# Side-chain swaps in a nanobody against a bacterial SnoaL-like protein

A phenylalanine on a strand, near a helix and an N-terminal loop, marked the binding site on this bacterial SnoaL-like domain-containing protein. All structures and binding effects here came from computation, and none was measured.

Target: MNTTTRTEMPTPVARYFTGMNALDGDAMAAAFAEDGMVNDIRREFLGRDAIRRWAEEESVAAKVVVTRFVQARAHHGDWIADVEVDGEYDKTGLPDPLVLTFYFSLDGDEVSRLIIIGNRPDEPES

Starting nanobody: EVQLVESGGGLVQAGGSLRLSCVASGIEIRSNFMAWYRQPPGNERDWVATIPGSYIEYADSVKGRFTVSRDNAKNTLYLQMNSLEPEDTATYYCWDLNDGIWGQGTLVTVSS

Backbone model:
Amino acid sequence: MNTTTRTEMPTPVARYFTGMNALDGDAMAAAFAEDGMVNDIRREFLGRDAIRRWAEEESVAAKVVVTRFVQARAHHGDWIADVEVDGEYDKTGLPDPLVLTFYFSLDGDEVSRLIIIGNRPDEPES
Amino acid sequence: EVQLVESGGGLVQAGGSLRLSCVASGIEIRSNFMAWYRQPPGNERDWVATIPGSYIEYADSVKGRFTVSRDNAKNTLYLQMNSLEPEDTATYYCWDLNDGIWGQGTLVTVSS
């Protein structure tokens, strides 16, 4: 018997990624607490309205979707996922596939904070 | 060999029902983030439903008419489609996001 144990993705995280892959910015924002926050590579978006606009303008407009969940883990009630993404953005100089880290801080059935980190270790900031 | 194979498509009258199957081989899909998508003729692939573990979500256009389920003993994902409309005509695909693989699709044609 081959038994594989996987930690089930929390409902608000699943709601977020479902919305992302449906290209539905309202659904993405609805996963968050009213006073939730997104930090997208050092850019902050505070509150559900700002998150909805960010989701529409940055994710949905470029048709960004998850193509594979590379790995994920629970961490003290939070959820950390390395996700392979694709979309209609300029791919010059980006890894293929592009893998981003999503750190979800959770409060009950809602996301309180989402931090998105790029994975370009060979490109130091000036 | 790892693959997903959809079946159960066909020609059906408006108002009718079909059940699609997505059988996985070479992998186990228990607890995987699974999805159904469809591609209408001449159009892009559209989201239908997502089943990431115990959570299930449906596109508004199919909510109340379509039901996703999984049978882990048969390593199979199902899409039960009721009250079919001509706008449901499409090739239906299952997708395993944990393994990054798509099925080959099964055609559903709904005639008026």
């Amino acid at each position: 018997m081959n038994t594989t144990t996987r930690t089930e993705m929390p409902t608000p995280v699943a709601r977020y990624f479902t919305g992302m892959n449906a290209l539905d910015g309202d659904a993405m924002a609805a996963a968050f607490a009213e006073d939730g926050m997104v930090n997208d590579i050092r850019r902050e978006f505070l509150g559900r309205d700002a998150i909805r606009r960010w989701a529409e303008e940055e994710s949905v407009a470029a048709k960004v979707v998850v193509t594979r969940f590379v790995q994920a883990r629970a961490h003290h009630g939070d959820w950390i996922a390395d996700v392979e993404v694709d979309g209609e953005y300029d791919k010059t100089g980006l890894p293929d596939p592009l893998v981003l880290t999503f750190y979800f801080s959770l409060d009950g059935d809602e996301v309180s904070r989402l931090i998105i980190i790029g994975n370009r270790p060979d490109e130091p900031e000036s | 060999e790892v693959q997903l194979v959809e079946s159960g498509g066909g020609l059906v009258q408006a108002g009718g029902s079909l059940r699609l199957s997505c059988v996985a081989s070479g992998i186990e899909i228990r607890s995987n983030f699974m999805a159904w998508y469809r591609q209408p003729p001449g159009n892009e692939r559209d989201w239908v439903a997502t089943i990431p573990g115990s959570y299930i979500e449906y596109a508004d256009s199919v909510k109340g008419r379509f039901t996703v389920s999984r049978d882990n003993a048969k390593n199979t994902l199902y899409l039960q489609m009721n009250s079919l409309e001509p706008e449901d005509t499409a090739t239906y695909y299952c997708w395993d996001l944990n393994d990054g693989i798509w099925g080959q699709g099964t055609l559903v044609t709904v005639s008026s």

Numbering was sequential along each chain, without an antibody scheme. The nanobody's CDR3 lay against target Phe69, CDR2 faced the helix, and CDR1 reached between them. Each mutant was made from, and compared with, the best design so far, the incumbent.

## E28S and G100S

Binder Glu28 in CDR1 had no steady target contact, and Gly100 in CDR3 grazed target Thr67 and Arg68. With both swapped to serine, predicted affinity decreased. Ser28 made no steady contact either, while Ser100 hydrogen-bonded to the Thr67 backbone and packed on Arg68. These gains did not explain the decline, and neither swap was isolated.

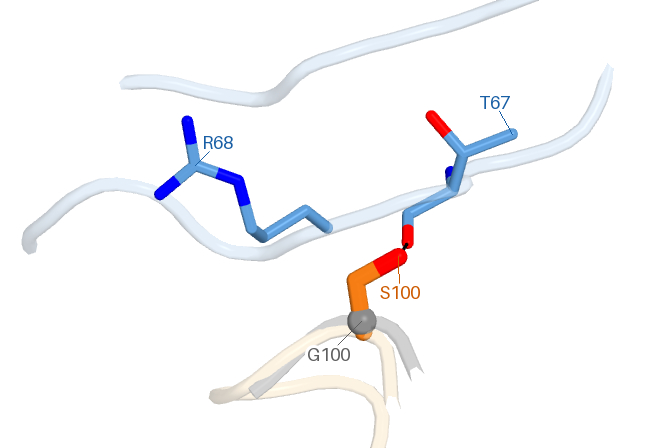
G100S beside target Thr67 and Arg68, with the old residue gray, the new one orange and the target blue. These views use one predicted model apiece and draw its polar contacts as dashes; the text goes by what most predictions agree on, which may be fewer bonds.

## N98F

Asn98 in CDR3 lightly touched target Arg6, Arg68 and Phe69. The phenylalanine mutant ranked far lower. It had no reliable pose, leaving the cause unclear.

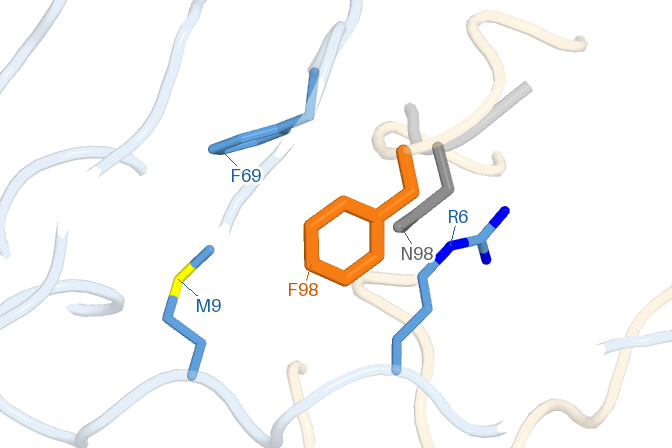
N98F with target Arg6, Met9 and Phe69.

## F33Y

Phe33 in CDR1 packed on target Met9, Phe17 and Phe69. Tyrosine scored below the incumbent. It hydrogen-bonded to the target's Thr18 side chain and backbone but lost Phe17, suggesting that nonpolar packing mattered more here than added polar bonds.

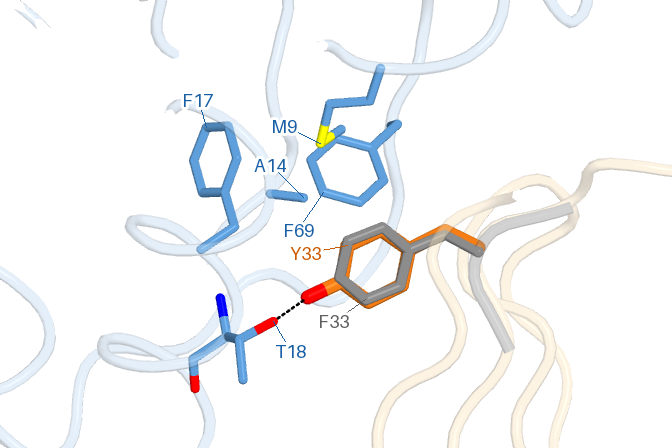
F33Y with target Met9, Phe17, Thr18 and Phe69.

## G100I

Binder Gly100, at the edge of target Thr67 and Arg68, became isoleucine. Predicted affinity decreased sharply, and no dependable pose emerged. The loop may have needed glycine's small size or backbone freedom.

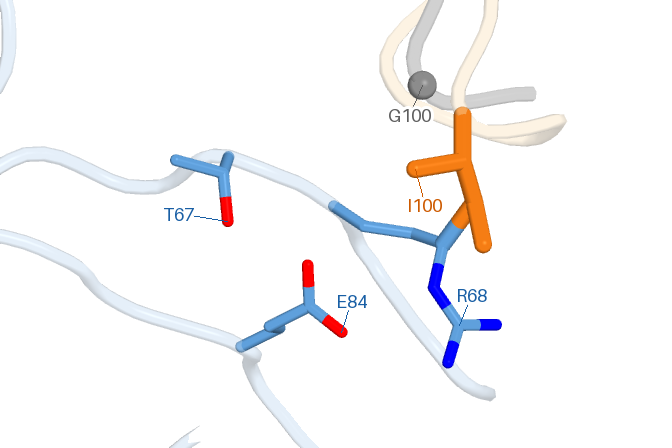
G100I with target Thr67, Arg68 and Glu84.

## L97Y

Leu97 in CDR3 packed on target Val66 and Phe69 and formed a backbone-to-backbone hydrogen bond with Phe69. The tyrosine mutant ranked lower. Tyr97 kept those contacts and added packing and a hydrogen bond with target Asn21, but binder Tyr37 lost its own bond to Asn21. Binder Tyr55 and Glu57 also traded helix packing for polar contacts, so the larger ring probably shifted the fit.

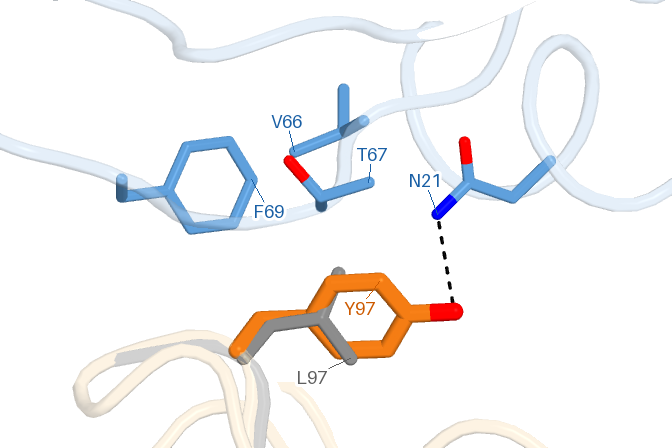
L97Y with target Asn21, Val66 and Phe69.

## E57G and N98F

Glu57 in CDR2 packed on target Thr18, and binder Asn98 skimmed Arg6, Arg68 and Phe69. The double mutant scored below the incumbent. Phe98 packed on Phe69, while Gly57 had no steady contact; the lost helix packing may have contributed.

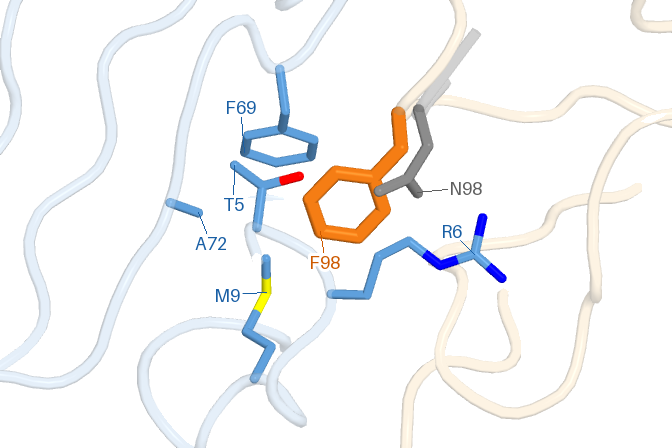
N98F with target Arg6, Met9 and Phe69.

## N98P

Proline replaced binder Asn98, a marginal neighbor of target Arg6, Arg68 and Phe69. A large decrease in predicted affinity followed, with no trustworthy pose. Proline's rigid backbone may have disturbed the adjacent pairing of binder Leu97 with Phe69.

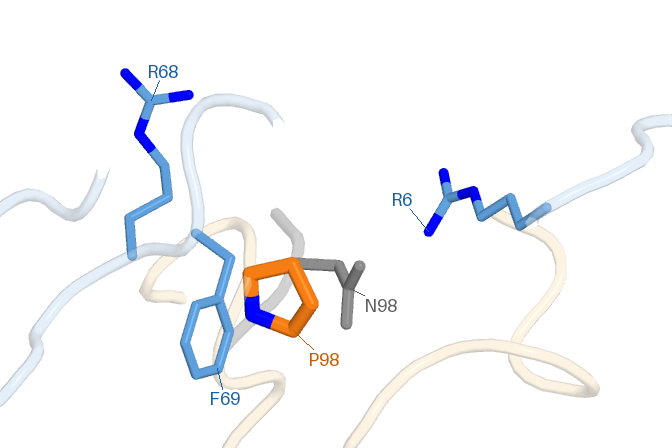
N98P laid onto the earlier design's pose, with target Arg6, Arg68 and Phe69.

## P52A and N98F

Pro52 in CDR2 packed on target Ala14, while binder Asn98 again offered only faint contacts with Arg6, Arg68 and Phe69. Predicted affinity increased, and this mutant became the incumbent.

Ala52 only brushed Ala14, which binder Phe33 now packed on. Phe98 packed on target Arg6, Met9 and Phe69 and bonded to the Phe69 backbone, and binder Asp99 gained a salt bridge to Arg6. Phe33 lost Phe69, and binder Tyr37 and Thr50 lost their bond and packing, respectively, on the helix. Since N98F alone had ranked far lower, the gain appeared to depend on P52A.

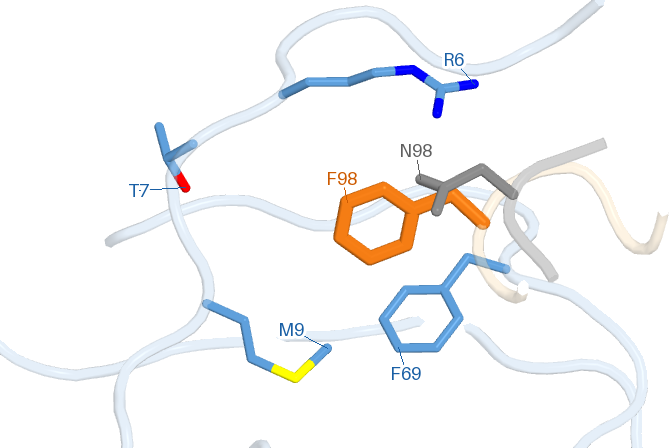
N98F with target Arg6, Met9 and Phe69.

## F33R and L97F

Binder Phe33 now packed on target Met9, Ala14 and Thr18, while Leu97 held Val66 and Phe69. Swapping both scored far below the incumbent and gave no reliable pose. A charge in the nonpolar patch or a bulkier ring against the strand could have been responsible.

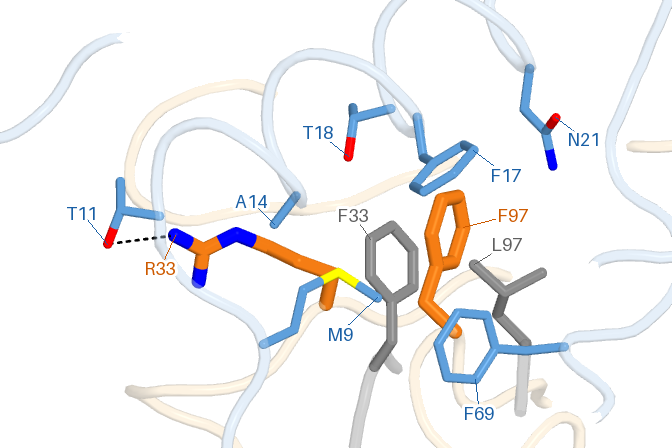
F33R and L97F with target Met9, Ala14, Thr18 and Phe69.

## Y55S

Tyr55 in CDR2 covered Thr11, Ala14, Arg15 and Thr18 of the target helix. Serine ranked much lower. The pose was uncertain, plausibly because so short a side chain could not span the helix face.

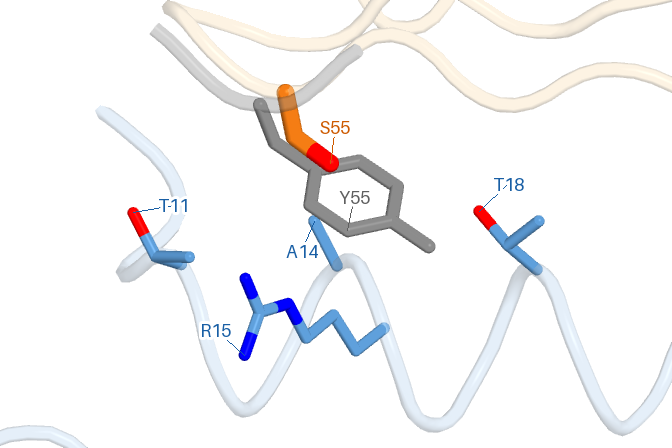
Y55S with target Thr11, Ala14, Arg15 and Thr18.

## Y55D and L97F

These swaps replaced binder Tyr55, on the target helix, and Leu97, on target Val66 and Phe69. Predicted affinity decreased steeply, and the nanobody could not be placed with confidence. Aspartate might have paired with target Arg15 but lacked tyrosine's broad surface; its share of the loss was not separable.

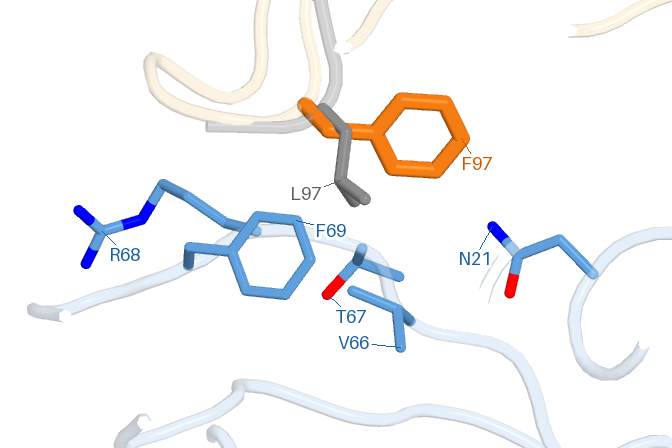
L97F with target Asn21, Val66 and Phe69.

## T50D and G100E

Binder Thr50 in CDR2 grazed target Thr18, as Gly100 did Thr67 and Arg68. The doubly acidic mutant ranked far lower. Without a credible pose, neither desolvating a charge nor losing glycine could be singled out as the cause.

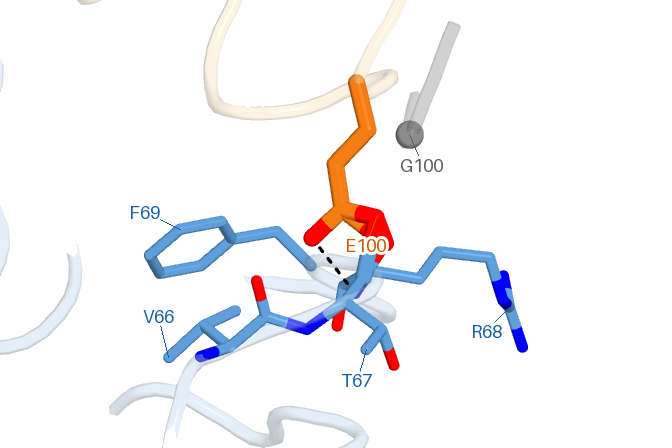
G100E with target Val66, Thr67, Arg68 and Phe69.

## A52G and Y55W

Binder Ala52 lightly touched target Ala14, and Tyr55 lay along the same helix. This mutant scored well below the incumbent and lacked a dependable pose. Glycine may have loosened CDR2, or tryptophan may have fitted the helix poorly.

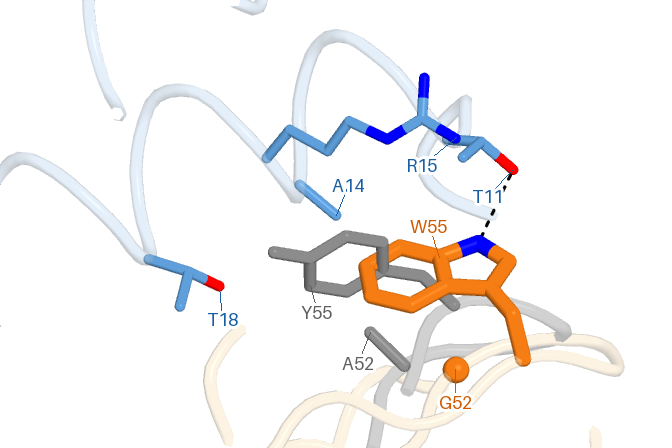
A52G and Y55W with target Thr11, Ala14, Arg15 and Thr18.

## F98N

Binder Phe98 packed on target Arg6, Met9 and Phe69 and bonded to the Phe69 backbone. Restoring asparagine increased predicted affinity and made a new incumbent, carrying only P52A.

Asn98 merely skimmed Arg68 and Phe69, and binder Asp99 lost its salt bridge, but binder Phe33 regained Phe69. The two binder rings may have competed for that target residue. With P52A now isolated, the likely benefit of alanine was room for Phe33 to reach target Ala14.

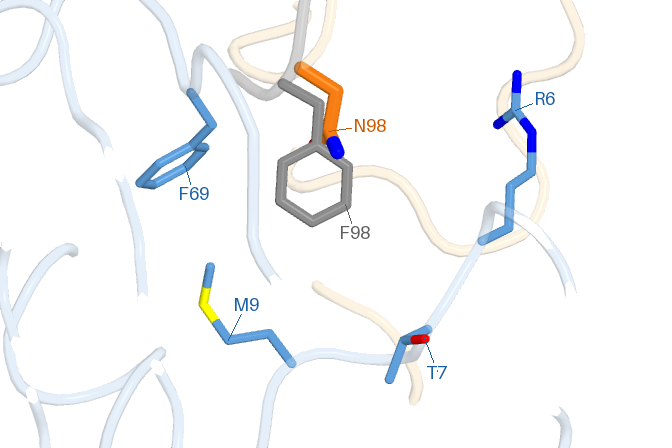
F98N with target Arg6, Met9 and Phe69.

## F33W and A52F

Binder Phe33 packed on target Met9, Ala14, Phe17, Thr18 and Phe69, while Ala52 brushed Glu8 and Ala14. Enlarging both caused a large decrease in predicted affinity. Trp33 lost Ala14 and Phe17, although Phe52 reached Met9 and binder Leu97 gained Thr67. Together, the two large rings probably crowded the helix.

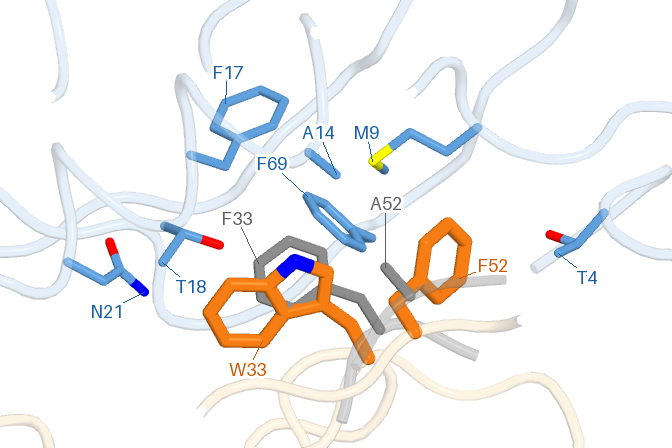
F33W and A52F with target Met9, Ala14, Phe17, Thr18 and Phe69.

## N98G

Binder Asn98 made only light contact with target Arg68 and Phe69. Glycine ranked lower. It kept those light contacts, and binder Ser31, Trp95 and Leu97 gained packing, but Phe33 lost Phe69. A more flexible CDR3 may have settled less favorably.

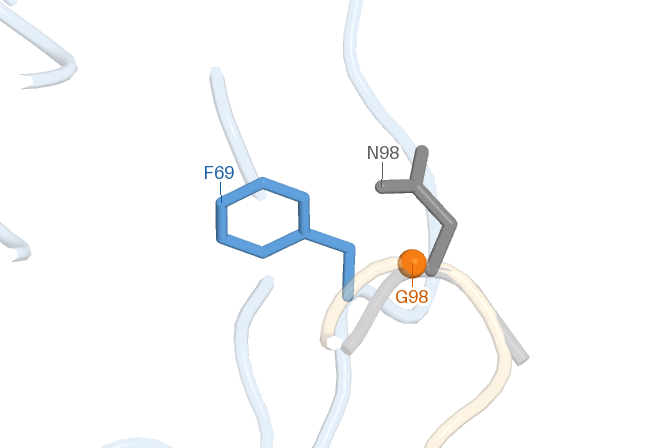
N98G beside target Phe69.

## S54D

Ser54 in CDR2 hydrogen-bonded through its backbone to target Glu8. The aspartate mutant scored level with the incumbent, which was retained. Asp54 lacked that bond and sat near Glu8's like charge, so this contact apparently contributed little.

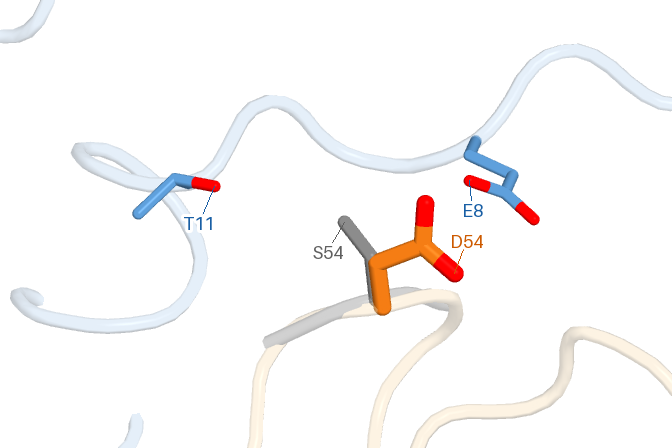
S54D with target Glu8 and Thr11.

## The best design and what the predictions favored

The best design carried P52A alone and ranked far higher than the start. Its predicted interface was moderately confident.

Final nanobody: EVQLVESGGGLVQAGGSLRLSCVASGIEIRSNFMAWYRQPPGNERDWVATIAGSYIEYADSVKGRFTVSRDNAKNTLYLQMNSLEPEDTATYYCWDLNDGIWGQGTLVTVSS

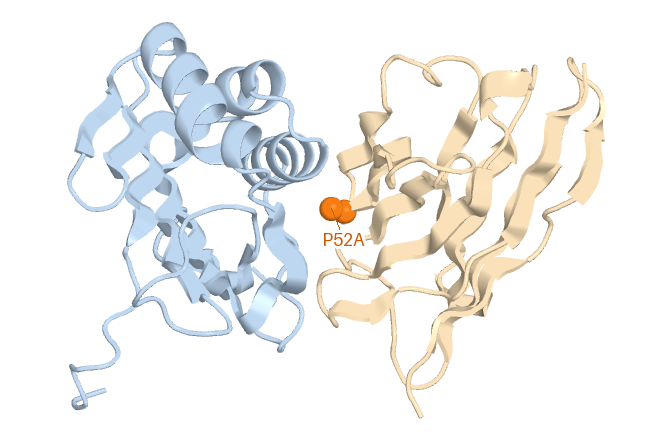
The final complex, with the target pale blue, the binder pale orange and the changed side chain as orange spheres.

The predictions favored three anchors on the binder: phenylalanine at 33 against target Met9, Ala14, Phe17, Thr18 and Phe69; tyrosine at 55 along the helix; and leucine at 97 on Val66 and Phe69, with backbone pairing to the strand. Alanine at 52, asparagine at 98 and glycine at 100 fared best around them, while 54 accepted serine or aspartate. Untested support came from binder Asn32, Tyr37, Glu44, Trp47 and Trp95, contacting target Arg6, Asn21, Lys63, Thr18/Ala22 and Thr67, respectively.

The predictions disfavored polar or bulkier side chains at 33, short ones at 55, rings at 97, proline at 98 and any tested side chain at 100, although several of these appeared only in paired swaps. Extra hydrogen bonds did not raise predicted affinity when existing packing was lost.